# A helical minibinder on the strands of a DeoR family regulator

The binder covered a surface made mostly of strands, edged by a loop and a little helix, on a DeoR family transcriptional regulator from Chloroflexota. The sequence used may be just one domain of that protein. No binding measurements enter this account; every structure and every effect is a prediction.

Target: MPNNSLDREKQILEYLREHGNASIQELVEVFGVSNMTIHRDLKKLDEAGYIQKRHGGATLVNSSKVENESLCAMCSKTISQRAVFIVKMENEEEKRACCAHCGLMLQNRTQNVWQSLAADYLHGHMVSANQAFYLIGSDLTVCCVPSVLTFGSKSDAQKFQKGFGGQLLTMEEAVSHLHGMMHMQSGM

Starting binder: SLLAEIRAQIAELRRLLPPAEFRRVERIEARFARRRGPDSEAGLHERRATFSDLIDRARKALA

Modelled complex:
Amino acid sequence: MPNNSLDREKQILEYLREHGNASIQELVEVFGVSNMTIHRDLKKLDEAGYIQKRHGGATLVNSSKVENESLCAMCSKTISQRAVFIVKMENEEEKRACCAHCGLMLQNRTQNVWQSLAADYLHGHMVSANQAFYLIGSDLTVCCVPSVLTFGSKSDAQKFQKGFGGQLLTMEEAVSHLHGMMHMQSGM
Amino acid sequence: SLLAEIRAQIAELRRLLPPAEFRRVERIEARFARRRGPDSEAGLHERRATFSDLIDRARKALA
């Protein structure tokens, strides 16, 4: 079967993994296609987040980081951009969780955490995890139980609470709440 | 604009932090500049969130 656009895109990524970067001319020579074809391929890869187009060429966006960012570091479920929780460490490494439930647990298990960011569930933008509001145990399911939704705005969180229930908490309260739930199992 | 807010955040951090700690802010900005789409809407929101947290920390350290 002749190479199609998808197969060539995979081969370009493999080439960039092995060589670090490449000029457009280099890719034209390696893959035996037109300059315009390479430009279209690189545009697709850039739009998909696998490479960074540069003047006259391309480099990989960290491919192992992109692959690792698709699965939750705590539960291995697929990460939704709408609920993602990112733990950043002092050494510039990042770990990702599928939601704030796993995200708060991941944060507590990770040494040298410098900062965490969480996706605002309504707007999809990143907000600071320690400044966000957490709705725990609402009827809206995300991926983990109890569900935890994150909002950068208290008023937005209150609207969701009114519509779907749950307990509205700050980060510190949410951590304590999840910790307290673990200890409730020991009470008789 | 988000970019204007971020510039104001960085100016505030320059006022709040000792020069050695402000170099961390500069390193963070350099890392964003190397990432894909640092001036995209999503990238700008992440930058603003990052510096909002740092301002909060810096103010608490002065209290």

The binder had 63 residues, so higher numbers always belong to the target, and lower ones to the binder unless stated. At the start, binder helix 2 faced E90, E92 and W114, while helix 3 ran from H125 and M126 past V127 to Q115, N130 and Q131. A script chose the substitutions, making each mutant from the best design so far, the template.

## The target-facing side of helix 3

The first mutant was A49Y+T50M+D53T. A49 had rested on V127, T50 had made a backbone hydrogen bond with Q115, and D53 had hydrogen-bonded to Q115 and N130. Predicted binding trailed far behind the template's. The mutant could not be placed reliably on the target. Tyrosine may have been too large for the alanine's space, and threonine too short to replace the aspartate.

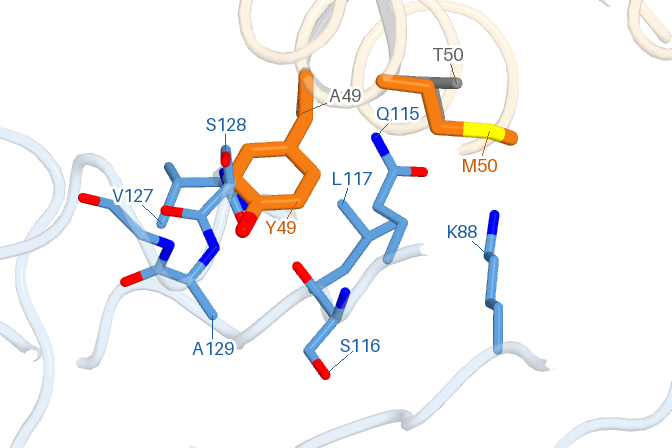
A49Y and T50M laid onto the earlier pose near Q115, L117 and V127, with old side chains gray, new ones orange and target residues blue. Throughout, dashed lines are the polar contacts of just the one model drawn; the text follows the consensus of the predictions, so the two can differ.

R27K+A49E+D53F+R57Y altered the salt bridge from R27 to E92 and the hydrogen bond from R57 to the W114 backbone, along with the contacts of A49 and D53. It was computed to be much the weaker binder. Its position was uncertain, but a charge against V127 and a nonpolar ring between two amides both looked like poor matches.

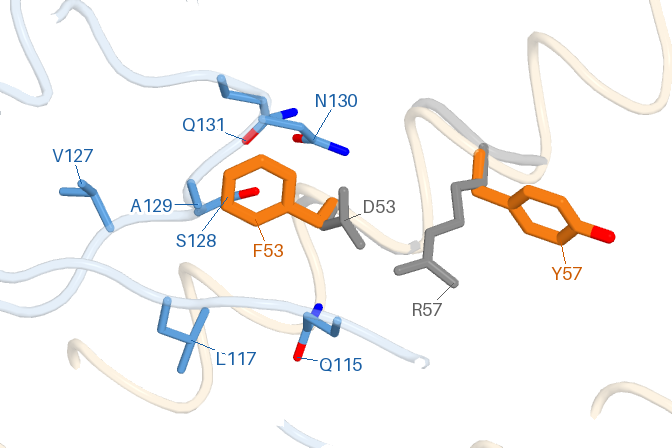
D53F and R57Y laid onto the earlier pose beside Q115, N130 and Q131.

In R36D+E41K+S52D+D53N, the first two positions had no lasting target contact, S52 had hydrogen-bonded to Q131, and D53 to Q115 and N130. The model expected binding to fall sharply. No dependable complex emerged. Asparagine keeps aspartate's shape, but all four substitutions altered charge, so the cause could not be singled out.

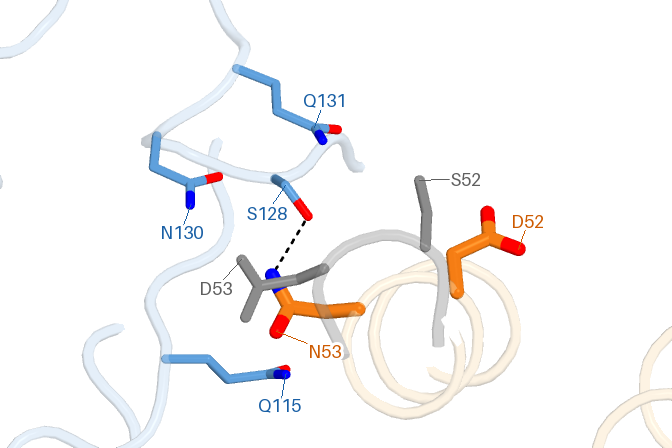
D53N and S52D with Q115, S128, N130 and Q131.

R31H+S52L+D53Y+R57M replaced four polar contacts: R31 with the side chain and backbone of E92, S52 with Q131, D53 with Q115 and N130, and R57 with the W114 backbone. Modelled binding fell well short of the template's, and the docking was unresolved. Leucine and methionine side chains could hardly have reproduced the hydrogen bonds they displaced.

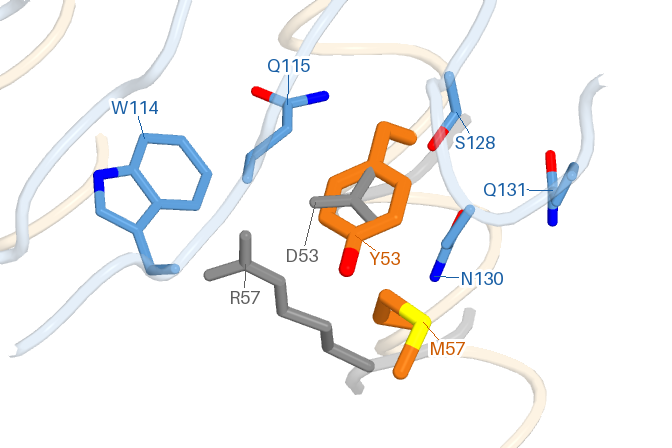
D53Y and R57M near W114, Q115, N130 and Q131.

## The edges of the site and the middle of helix 3

R27L+R36N+H45M changed the R27 salt bridge to E92, the unengaged R36, and H45, which had both leaned on and hydrogen-bonded to H125. This was predicted to be a far weaker binder, with no settled orientation. Giving up a polar contact on each helix was a plausible cause.

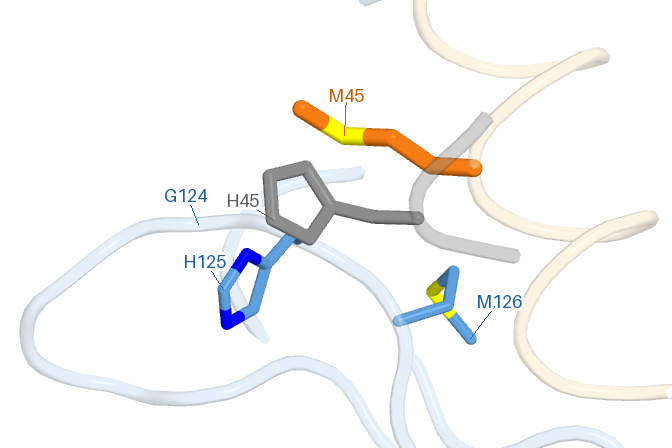
H45M beside G124, H125 and M126.

R24W+A49H+T50W+D56Y introduced four aromatic rings. R24 had paired with E90 and lain against W114, A49 and T50 had met V127 and Q115, and D56 had only grazed Q131. Binding was expected to drop steeply. There was no trustworthy complex to inspect, though neighboring rings at 49 and 50 may have held helix 3 off the surface.

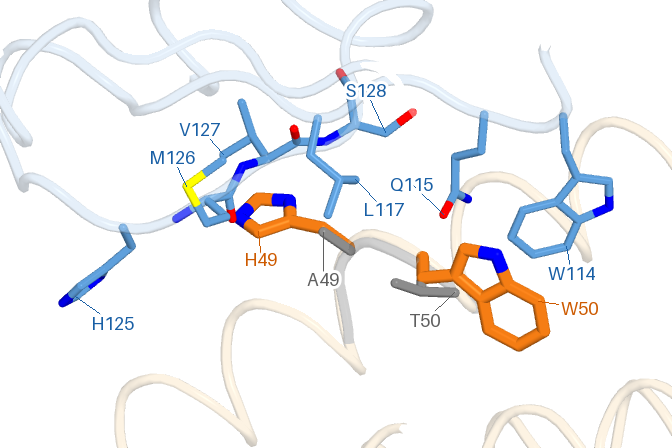
T50W and A49H laid onto the earlier pose against W114, Q115, L117 and V127.

R36K+T50Q+L54I+R57Y combined a change at the free R36 with changes at T50, bonded to Q115, and at L54 and R57, which had touched the side chain and backbone of W114, respectively. Computed binding trailed that of the template. The arrangement was again uncertain; disturbing both W114 contacts together may have contributed.

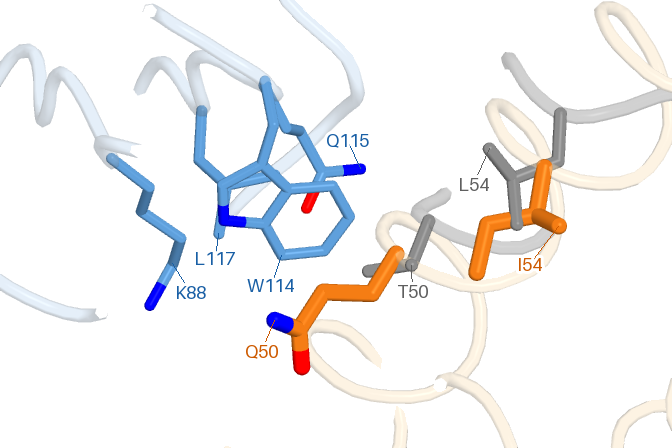
T50Q and L54I with K88, W114, Q115 and L117.

T50D changed only the threonine whose backbone had bonded to Q115. Built from the same template, it was the weaker binder in the prediction and could not be docked with assurance. A side-chain swap need not break a backbone bond, so the old contact did not explain the loss.

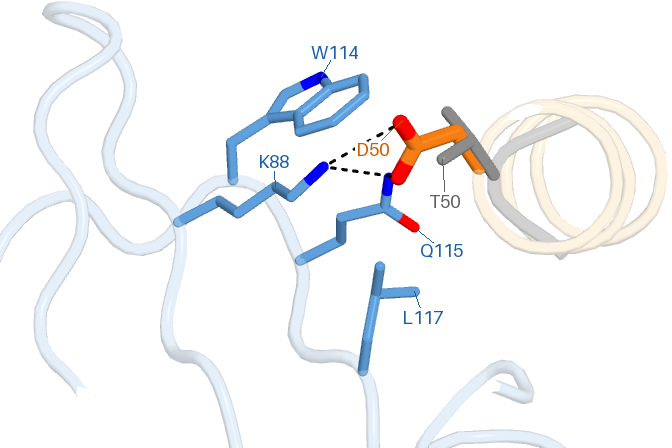
T50D among K88, W114, Q115 and L117.

S52H, another single substitution, replaced the hydroxyl that had hydrogen-bonded to Q131. The model expected a large fall in binding and gave no clear placement. Histidine can form hydrogen bonds too, so the inference was that serine's small size and short reach mattered.

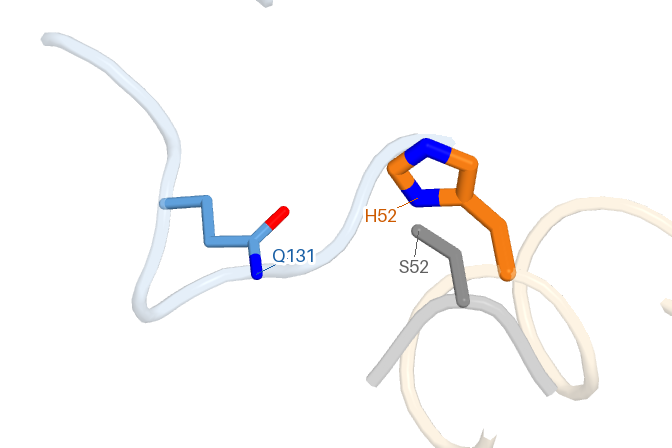
S52H next to Q131.

R36I+E46K+S52I+D53Q altered the uncontacted R36, the seat of E46 on L117 and M126, and the hydrogen bonds of S52 and D53 to Q131, Q115 and N130. Predicted binding lagged far behind the template's, without a credible pose. Losing the serine might have sufficed, and lysine at 46 may also have been repelled by K88.

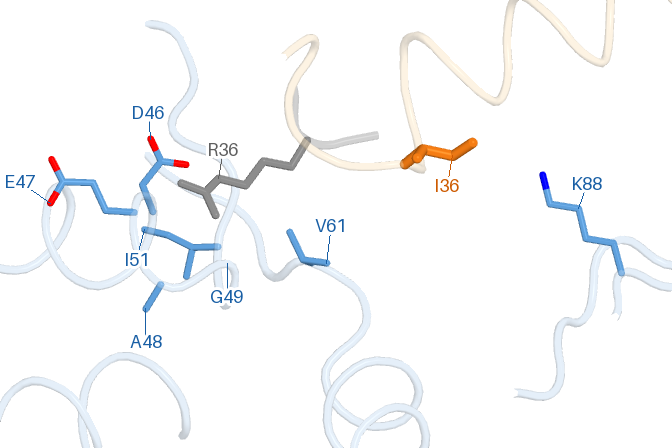
R36I laid onto the earlier pose near target residues D46, E47, I51 and K88.

R27K+R35L+A49V involved the R27 salt bridge to E92, a glancing contact from R35 to E94, and A49 on V127. The mutant was modelled as much the weaker binder, and its position remained undefined. Even valine may have crowded V127, although position 49 was never varied alone.

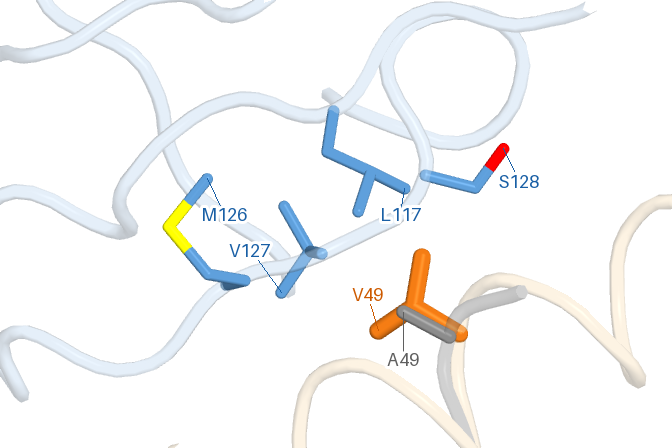
A49V laid onto the earlier pose beside L117, M126, V127 and S128.

## The surface around the target's W114

L54P put proline in helix 3, where leucine had lain against W114. The model expected binding to rise greatly, and this mutant became the template. P54 still touched W114, but the binder shifted. R24 came to rest on E90, and R35 and R36 reached the target's H19, while T50 and D53 each lost a hydrogen bond to Q115. Proline usually strains a helix, so the gain probably reflected the new seating more than the proline's own contact.

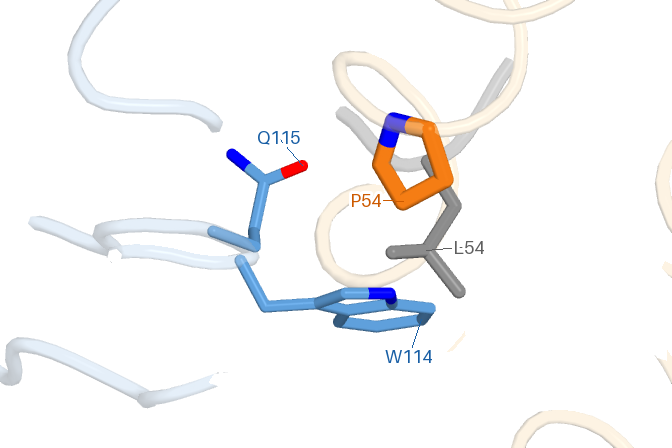
L54P with W114 and Q115, the old binder laid onto the new pose.

Next came R24L+R35K+E46M+D53F. R24 had bonded to the E90 backbone and touched E90, E92 and W114, and R35 had touched the target's H19. E46 had sat on L117 and M126, and D53 had bonded to N130 and, through its backbone, to Q115. Computed binding fell far below the template's.

The binder moved again. L24 kept its packing without the hydrogen bond, K35 lost contact, M46 held only M126, and F53 lay on W114 and Q115. A49 gained a backbone bond to Q115, but R36 let go of the target's H19 and N21. Nonpolar contact apparently did not repay the lost hydrogen bonds.

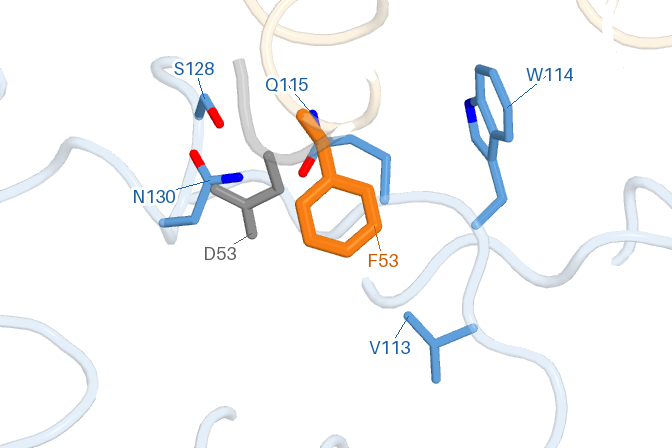
D53F with W114, Q115, S128 and N130.

R7E+T50D+P54F changed R7, away from the interface in helix 1, and T50 and P54, both then against W114. It was predicted to be the stronger binder, and all three substitutions were carried forward. In a shifted pose, D50 formed a salt bridge with K88 and touched Q115, while F54 covered W114 and Q115. E7 stayed clear of the target. V25 and E29 picked up W114, and R24 left it, trading its other E90 contacts for a salt bridge.

T50D alone had lowered predicted binding in the starting design. Perhaps aspartate paid off only when the helix sat so that it could reach K88, but no mutant separated the three contributions.

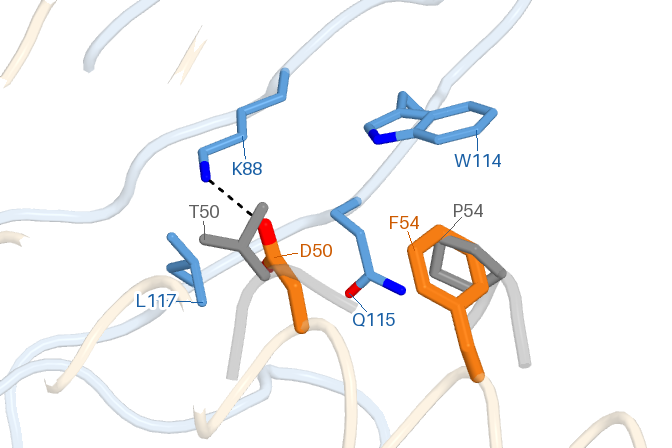
T50D and P54F with K88, W114, Q115 and L117.

## Along the target's K88, E92 and Q115

R31K replaced an arginine that had lain along E92 and formed a salt bridge with it. Binding was expected to hold about level, and the template kept its arginine. Lysine made both contacts, suggesting that a long, positive side chain was enough.

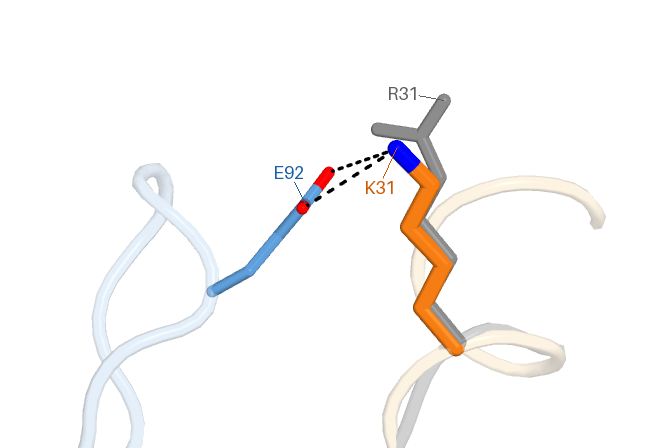
R31K with E92, the old binder laid onto the new pose.

D50T+S52L+D53A removed the side chains that had paired with K88, bonded to Q131, and bonded to Q115 and N130, respectively. Modelled binding trailed the template's by a wide margin, and the complex was no longer well defined. These polar contacts probably helped fix helix 3 in register.

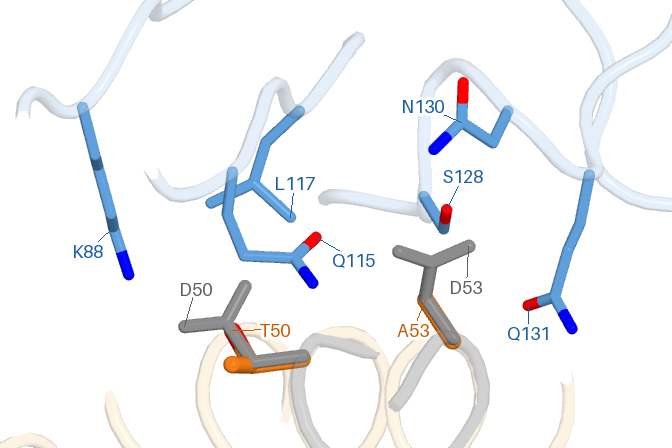
D53A and D50T laid onto the earlier pose near K88, Q115, N130 and Q131.

In L3R+I6V+E26M+E29D, only E29 had kept a target contact, a hydrogen bond to W114. The mutant was computed to be the stronger binder and became the template. The shorter D29 touched W114 without that bond, V25 lost W114, and the other three new residues stayed off the target. The contacts did not explain the gain; an effect within the binder's own fold was possible.

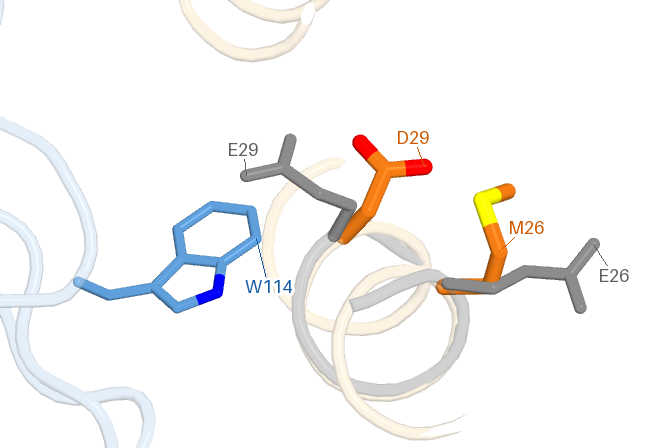
E29D and E26M with W114, the old binder laid onto the new pose.

I28P+P38A+E46Q changed I28 on W114, the loop residue P38, which had no partner, and E46, which had paired with K88 while lying on L117 and M126. The model expected binding to fall heavily. P28 still touched W114 and A38 remained free, while Q46 kept its packing but met K88 with only a hydrogen bond. The lost charge pair or a distorted helix 2 could have been responsible.

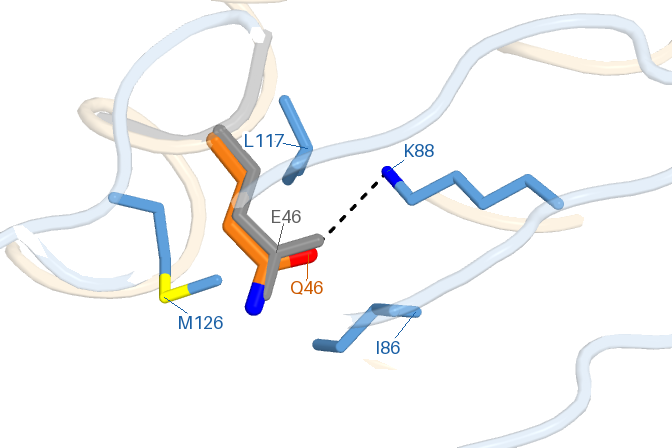
E46Q with I86, K88, L117 and M126, the old binder laid onto the new pose.

## The complete interface

The best design was the L3R+I6V+E26M+E29D mutant, which also carried R7E, T50D and phenylalanine at 54. Its interface was modelled with confidence, and its predicted binding far exceeded that of the starting design.

Final binder: SLRAEVEAQIAELRRLLPPAEFRRVMRIDARFARRRGPDSEAGLHERRADFSDFIDRARKALA

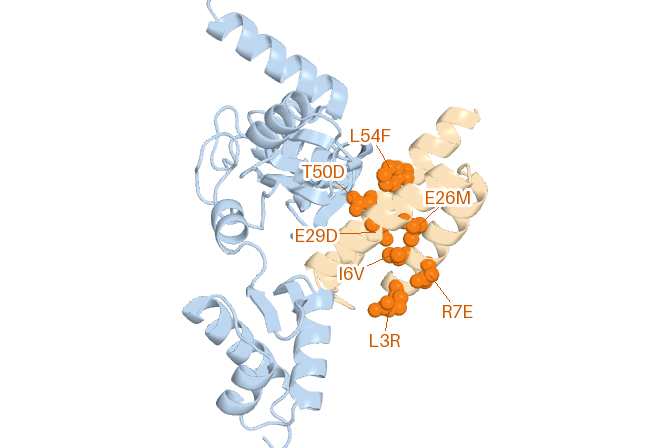
The whole final complex, with the target pale blue, the binder pale orange and side chains that differ from the start as orange spheres.

## What this target wants from a binder

The predictions favored a largely hydrophobic cover for the target's W114, supplied by I28, F32 and F54, with D29 alongside. Around it they favored complementary charges: E46 and D50 toward K88, and R24, R31 and R36 toward E90, E92 and E94, although R36 also sat near the like charges of K88 and R96. R35 bonded to the E92 backbone, and lysine served as well as arginine at 31. Along helix 3, they favored H45 against H125, a small A49 against V127, serine at 52 for Q131, and aspartate at 53 for Q115 and N130.

The changes to avoid were larger side chains at 49 or 52, loss of the acid at 46 or 53, and possibly proline at 28. Only position 52 among these was tested alone, so the rest are inferences from combined substitutions. Positions 50 and 54 are best chosen together, since aspartate at 50 was disfavored alone but was part of a predicted gain alongside phenylalanine at 54.